The target is an AdoMet activation domain-containing protein from Erysipelotrichaceae.

Target sequence: MNKKVMIPGVDLDLALIYSGCKKPFQNELVMKMDQLHEELQSSVMPKTYWRLFDLEFLDNKVALKGTSIVLEGELAAKRLQECKQVVFMAGTLSIGFDQKLASKSLVNASDALLFDSLGSSAIESVMDQIEQEIQQDLPDIRLLPRFSCGYGDLPLKLQKDLFREFDLSRKCGIYLSDSLMMNPTKSITAFAGVKNQMIMDCCSMETKISKQKNHNCDECTMKSKCEYSKTISY

Starting binder sequence: GAEEVEYIHKQGGMMQGVIEAAAAKAEGTDPELMALAEKAMKLLNELEEIYFEAELKATDEPEYSEEDLELAKEFREVFDEMTDLM

This is the structural model for those sequences.
């Protein structure tokens, strides 16, 4: 039996507002939300996947090296313009949440709405936990804020390419319908640009941000031999 | 302060959902609520860009200008007014 993952960061007041409830909240409603939050924790089995890629910049497109994936549009260009690498990440609460939600929908529609809102908050928290795991595994990098297909001008159709390239159904049990809807319903895919902190220290002396007038890249002749440069695309 | 920008970012997906629900409820029947929903969405998007730029520039903790903090305050006022009308 796997140990349950506690999902922190769920804002119960905002979830109540999302469900259509108005302040001030009745005590009975607050107690109901606490109960539903407990049921949420017992119904989820978070599954996650992430992978690091070097970037190749083409005109107004950004390619993930070693894959068929190309990010088009201004959003990706802006968010990745100072990055040499990107992380792709995917997360889901898994099908157990959907099954519990369906069961609640048959019994009490208002409970189902509250439970659904808690699920929406929980999947965002799972994505935050992916970022924390990445930071633990790769302590020398920092992730920039994540972004997803369908936001800005990043095409939603890119989702098909992501699922085919990364086999997300096998990796984390997320399936994509012909209408580009993910199943389980509380699932997210996202990209986060990488800000390389090793290049910023005194030995490496530069990222674009960390270049300072008193730190000279010419003085640091070790840049081409730096351990960090081995992870950056050729 | 900076805590409000960080909170808005952390809860951004849920706040976007509330704004979209307000817009759906207002469609064709409540132009005041629709205007608040549209303004809230615009401000939320602007604050997300501010959050991104602050994280991009940061070496330790992100810093926000007085204008950034005023925008966060404005968003909160609009969002609260929007939810009161829902």
């Amino acid at each position: 039996m796997n140990k349950k993952v506690m999902i922190p960061g769920v804002d119960l007041d905002l979830a109540l507002i999302y469900s259509g409830c108005k302040k001030p909240f009745q005590n009975e409603l607050v107690m109901k939300m606490d109960q539903l939050h407990e049921e949420l924790q017992s119904s989820v089995m978070p599954k996650t996947y992430w992978r690091l890629f070097d970037l190749e910049f083409l005109d107004n497109k950004v390619a993930l090296k070693g894959t068929s994936i190309v990010l088009e549009g201004e959003l990706a260009a802006k968010r990745l313009q100072e990055c040499k690498q990107v992380v792709f990440m995917a997360g889901t609460l898994s099908i157990g949440f959907d099954q519990k939600l369906a069961s609640k929908s048959l019994v009490n529609a208002s409970d189902a709405l509250l439970f659904d809102s808690l699920g929406s908050s929980a999947i965002e928290s799972v994505m935050d936990q992916i970022e924390q795991e990445i930071q633990q595994d790769l302590p020398d990098i920092r992730l920039l804020p994540r972004f997803s297909c369908g936001y800005g001008d990043l095409p939603l159709k890119l989702q098909k390419d992501l699922f085919r390239e990364f086999d997300l159904s096998r990796k984390c049990g997320i399936y994509l319908s012909d209408s580009l809807m993910m199943n389980p319903t509380k699932s997210i895919t996202a990209f986060a640009g990488v800000k390389n902190q090793m290049i910023m220290d005194c030995c490496s002396m530069e990222t674009k941000i960390s270049k300072q007038k008193n730190h000279n890249c010419d003085e640091c002749t070790m840049k081409s031999k730096c351990e960090y440069s081995k992870t950056i695309s050729y | 302060g900076a805590e409000e920008v960080e909170y808005i970012h952390k809860q951004g997906g849920m706040m976007q959902g509330v704004i979209e629900a307000a817009a759906a409820k207002a469609e064709g029947t409540d132009p005041e609520l629709m205007a608040l929903a549209e303004k809230a969405m615009k401000l939320l998007n602007e604050l997300e860009e501010i959050y991104f730029e602050a994280e991009l520039k940061a070496t330790d903790e992100p810093e926000y200008s007085e204008e950034d903090l005023e925008l966060a305050k404005e968003f909160r006022e609009v969002f609260d007014e929007m939810t009161d009308l829902m």

All structures and binding changes here come from computer predictions for each variant, and none is measured.

Problem: What does L56S, in the binder's second helix, do to binding?

Solution: The modelled interaction gets weaker. Leu56 rests against target Glu82 and Leu144, while serine keeps only the backbone hydrogen bond to target Lys195. The leucine's nonpolar bulk probably matters, and it stays.

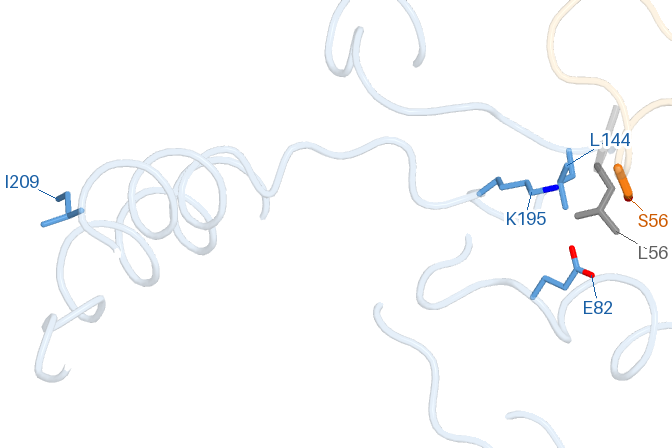
L56S near target Glu82, Leu144 and Lys195, with the old side chain gray, the new one orange and target residues blue. These views use one predicted model apiece and draw its polar contacts as dashes; only those that persist from model to model count as bonds in the text.

Problem: What happens with E55P, one position earlier?

Solution: The modelled interaction gets much weaker. Glu55 lies against target Pro145, but the variant cannot be placed on the target with confidence. Proline lacks a backbone NH and may distort the helix.

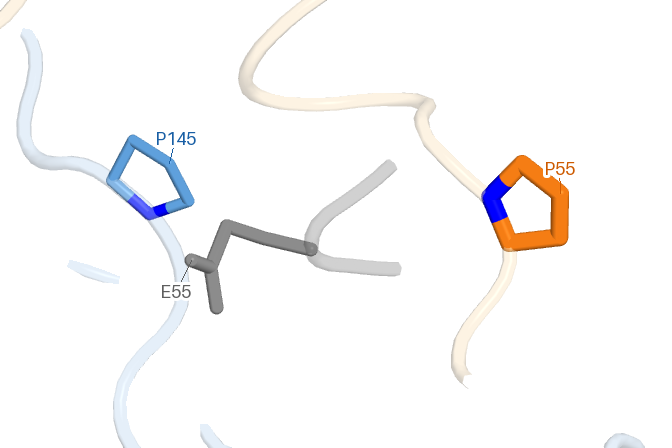
E55P laid onto the earlier design's pose, beside target Pro145.

Problem: How does Q11N, in the first helix, fare?

Solution: Predicted binding stays about the same. The shorter asparagine touches target Leu14 just as glutamine does, so either amide seems adequate. Gln11 remains.

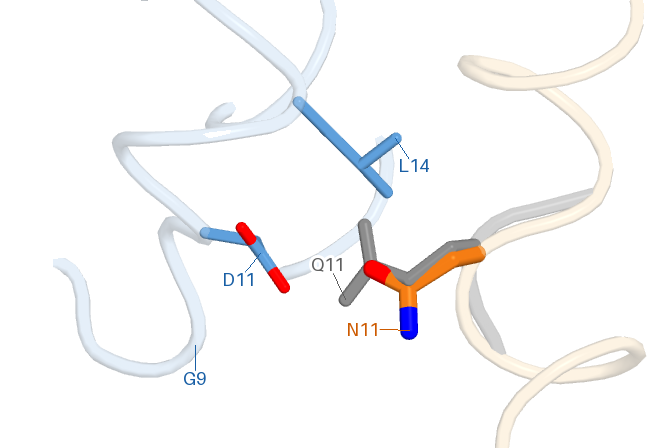
Q11N with target Gly9, Asp11 and Leu14.

Problem: What follows from D84P, near the end of the third helix?

Solution: The modelled interaction hardly changes. Asp84 has no consistent target contact. Pro84 makes a backbone hydrogen bond to target Lys22 as binder Met86 loses its own, apparently an even trade. The mutation is not kept.

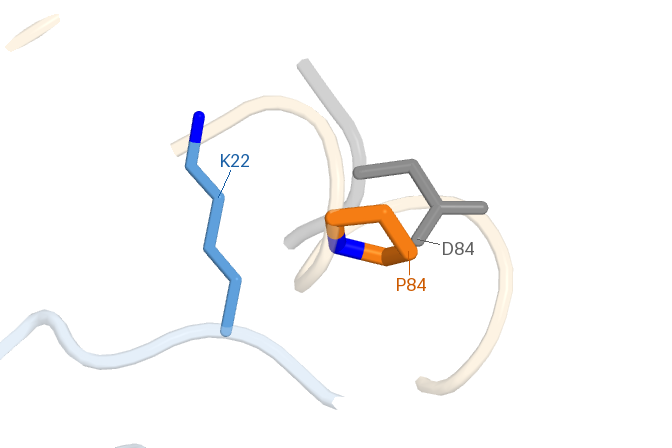
D84P beside target Lys22.

Problem: What is the effect of A21M, in the first helix?

Solution: Predicted binding holds level. Methionine reaches target Tyr18, whereas alanine has no steady partner. An added contact need not bring a gain, and Ala21 stays.

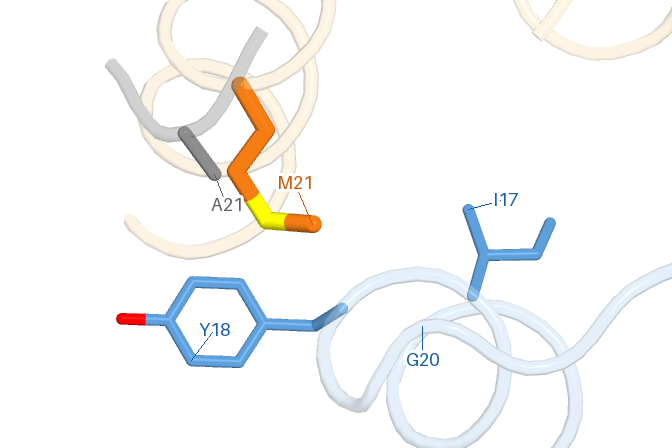
A21M with target Ile17, Tyr18 and Gly20.

Problem: And G17W, a turn earlier in that helix?

Solution: The modelled interaction is essentially unchanged. Glycine only grazes target Tyr18, while tryptophan lies against both Tyr18 and Ser120. The contacts do not explain why this brings nothing, and the mutation is dropped.

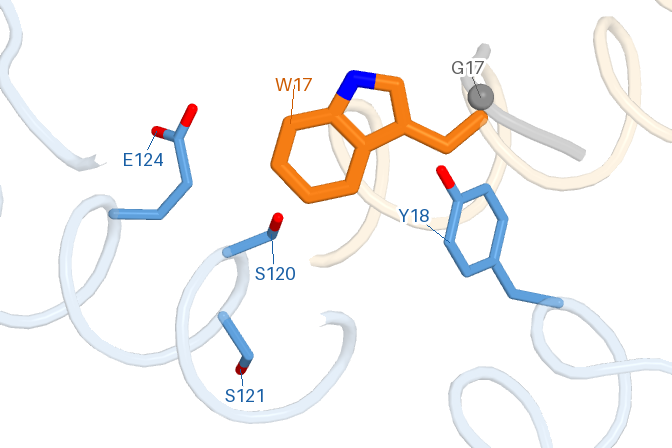
G17W with target Tyr18, Ser120, Ser121 and Glu124.

Problem: What does G13R, also in the first helix, do?

Solution: The modelled interaction gets stronger. Gly13 has no steady contact, but arginine lies along target Glu124 and Tyr151, forming a salt bridge with Glu124 and hydrogen bonds to Ser148 and Tyr151. These seem to outweigh the like charge of nearby target Arg146 and binder Leu56's lost contact with target Glu82. This variant becomes the working design.

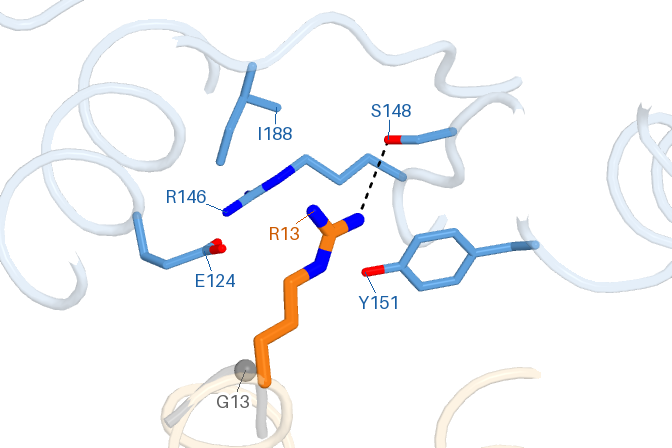
G13R with target Glu124, Arg146, Ser148 and Tyr151.

Problem: With Arg13 in place, what comes of F52Y in the second helix?

Solution: Predicted binding weakens. Phe52 sits against target Arg79, Leu144 and Pro145. Tyrosine adds hydrogen bonds to the backbone of target Lys78 and Arg79 but leaves Leu144, suggesting that the nonpolar fit is worth more. Elsewhere, binder Leu56 regains target Glu82, and binder Glu55 loses a backbone hydrogen bond to target Lys195. Phe52 stays.

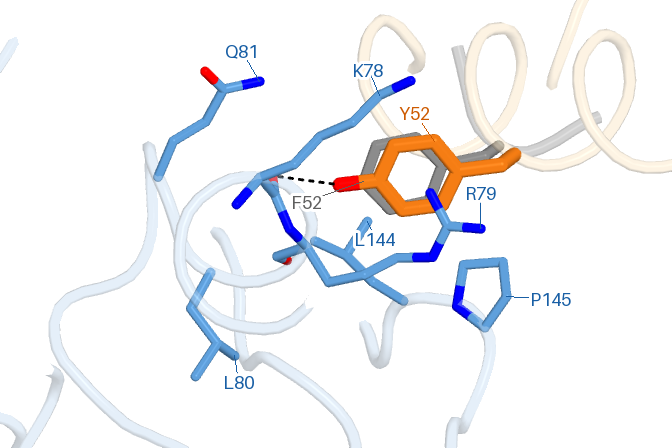
F52Y with target Lys78, Arg79, Leu144 and Pro145.

Problem: How does V18S, in the first helix, turn out?

Solution: The modelled interaction gets weaker. Valine nestles against target Ile17 and Tyr18, which the smaller, polar serine scarcely reaches. Binder Glu55 again loses its bond to target Lys195. This patch appears to need a nonpolar partner, so Val18 remains.

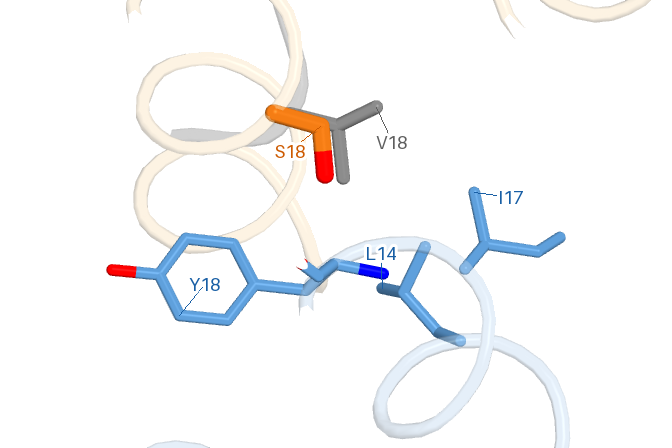
V18S with target Leu14, Ile17 and Tyr18.

Problem: What happens with E55M, in the second helix?

Solution: The modelled interaction gets stronger. In the working design, Glu55 touches target Pro145, forms a salt bridge with Arg142 and has a backbone hydrogen bond to Lys195. Methionine gives up those bonds and lies against Arg142 and Pro145, while binder Leu56 regains target Glu82.

A flexible, helix-friendly, nonpolar side chain probably suits the proline ring and arginine's carbon stem. The gain comes even though binder Arg13 loses its salt bridge and binder Ala58 its backbone bond to target Lys195. The working design now carries G13R and E55M.

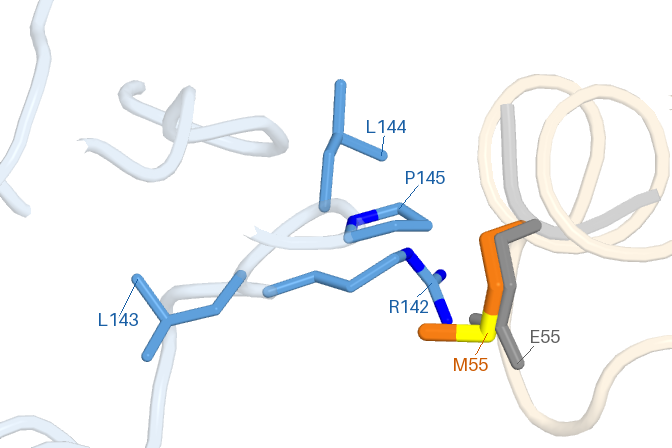
E55M with target Arg142, Leu144 and Pro145.

Problem: What does F52N do in the second helix?

Solution: Binding is predicted to weaken. Asparagine hydrogen-bonds to target Arg79 and still touches Pro145 but, like tyrosine, loses Leu144. The first helix's contacts shift too: binder Tyr7 loses its hydrogen bond to target Asp11, and binder Met14 leaves target Tyr18. Again a polar bond seems a poor substitute for phenylalanine's fit, and Phe52 stays.

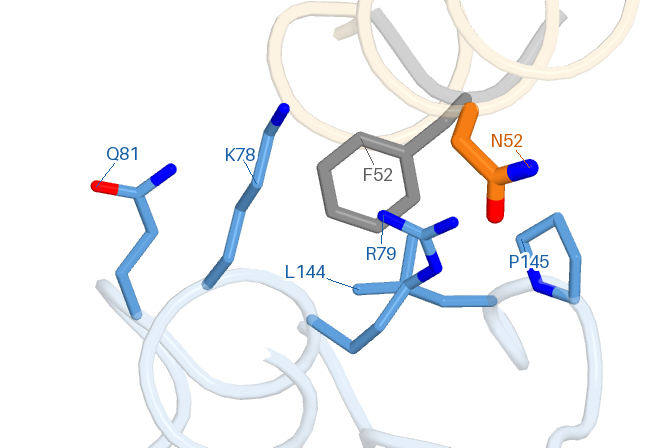
F52N with target Arg79, Leu144 and Pro145.

Problem: What is the result of F79R, in the binder's third helix?

Solution: The modelled interaction gets far weaker. Phe79 presses against target Leu14, which arginine merely brushes. Binder Met14, Val18 and Met55 lose target Tyr18, Ile17 and Arg142 respectively, although binder Arg13 recovers its salt bridge. A charge here likely unsettles the wider nonpolar cluster, so Phe79 remains.

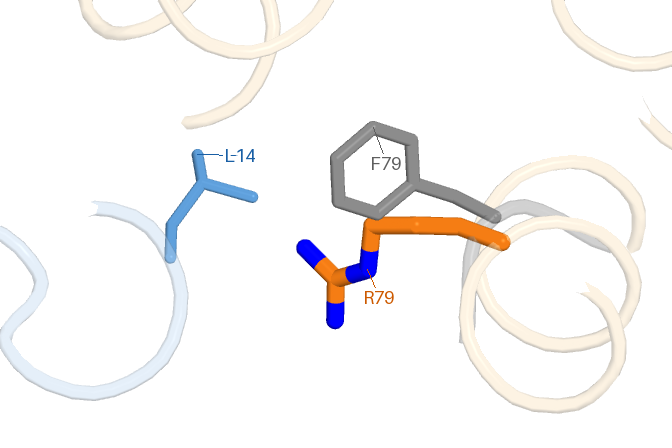
F79R beside target Leu14.

Problem: How does T59R, in the loop after the second helix, fare?

Solution: Predicted binding barely moves. Thr59 makes a backbone hydrogen bond to target Arg142, which the new arginine hardly contacts. Meanwhile binder Arg13 swaps its hydrogen bond to target Tyr151 for the salt bridge with Glu124. The changes may be minor or may cancel, and Thr59 stays.

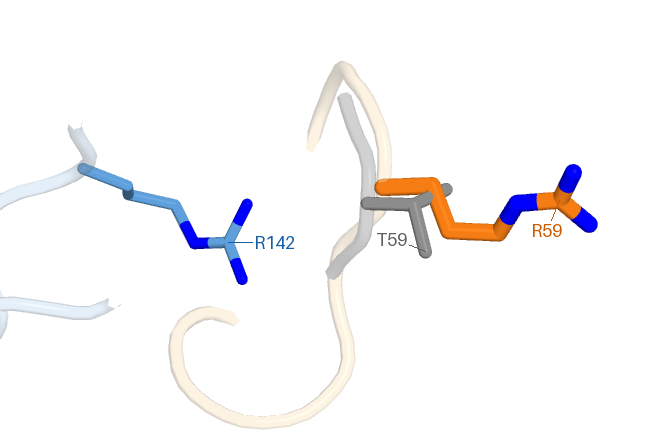
T59R beside target Arg142.

Problem: What follows from R13M, in the first helix?

Solution: The modelled interaction gets weaker. Methionine covers target Glu124 and Tyr151 as arginine does but loses the hydrogen bond to Tyr151, and binder Met55 slips off target Arg142. Since arginine outdoes both glycine and methionine, its charged, hydrogen-bonding tip probably matters as well as its reach. Arg13 remains.

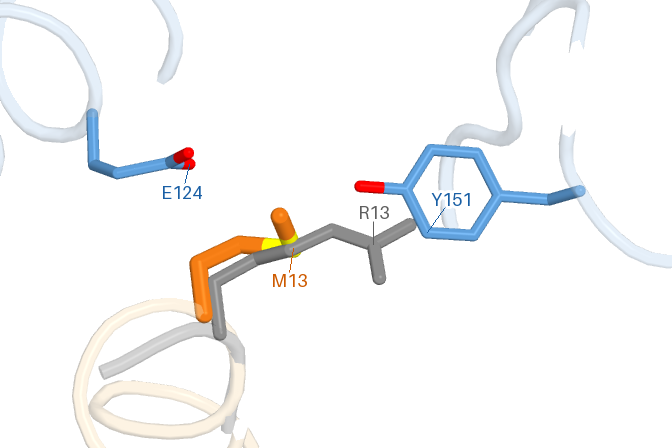
R13M with target Glu124 and Tyr151.

Problem: And M14Y, next along the binder?

Solution: Predicted binding weakens sharply. Met14 fits among target Leu14, Ala15, Tyr18, Ser120 and Ser121, whereas tyrosine only skims this area. Binder Arg13 regains its salt bridge but loses target Tyr151, and binder Asp60 loses a backbone bond to target Arg142. The rigid ring probably cannot fit where methionine bends, so Met14 stays.

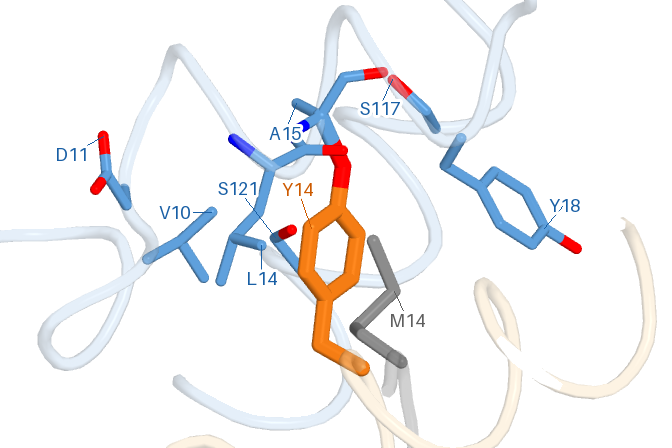
M14Y with target Leu14, Ala15, Tyr18 and Ser121.

Problem: What does E49Q, in the second helix, do?

Solution: The modelled interaction stays much the same. Glu49 forms salt bridges with target Lys78 and Arg79, while glutamine makes a hydrogen bond to Lys78. The charge seems dispensable, but removing it brings no gain, so Glu49 remains.

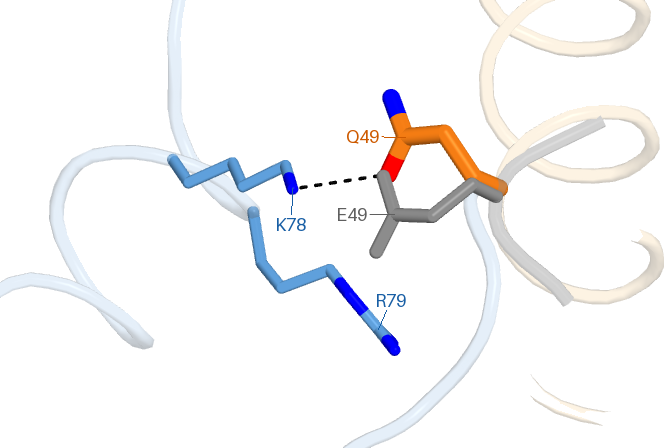
E49Q with target Lys78 and Arg79.

The best design overall carries G13R and E55M, and its modelled interaction is much stronger than the starting binder's, with a confidently predicted interface.

Final binder sequence: GAEEVEYIHKQGRMMQGVIEAAAAKAEGTDPELMALAEKAMKLLNELEEIYFEAMLKATDEPEYSEEDLELAKEFREVFDEMTDLM

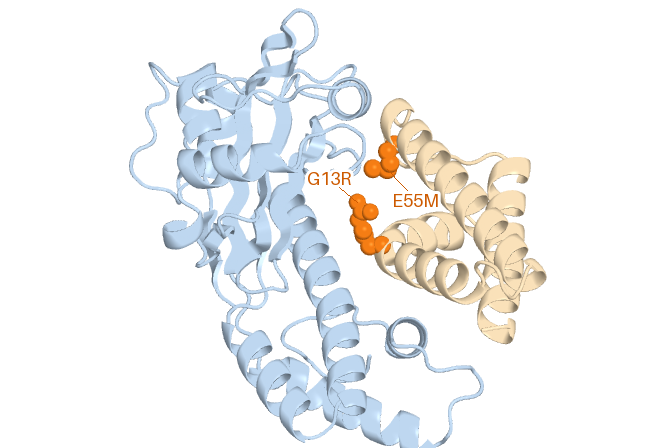
The final complex, with the target pale blue, the binder pale orange and side chains that differ from the start as orange spheres.

The predictions favor nonpolar side chains on two target patches. Around target Leu14, Ile17 and Tyr18, they favor a flexible methionine at binder position 14, valine at 18 and phenylalanine at 79. Around target Leu144 and Pro145, they favor phenylalanine at binder position 52, methionine at 55 and leucine at 56. Binder position 13 does best with arginine, whose long, polar side chain reaches target Glu124 and Tyr151.

The predictions argue against proline at binder position 55, tyrosine at 14 and arginine at 79, and less strongly against serine at 18 or 56 and added polar groups at 52. The mutations tried at binder positions 11, 17, 21, 49, 59 and 84 make little predicted difference, even where they add contacts.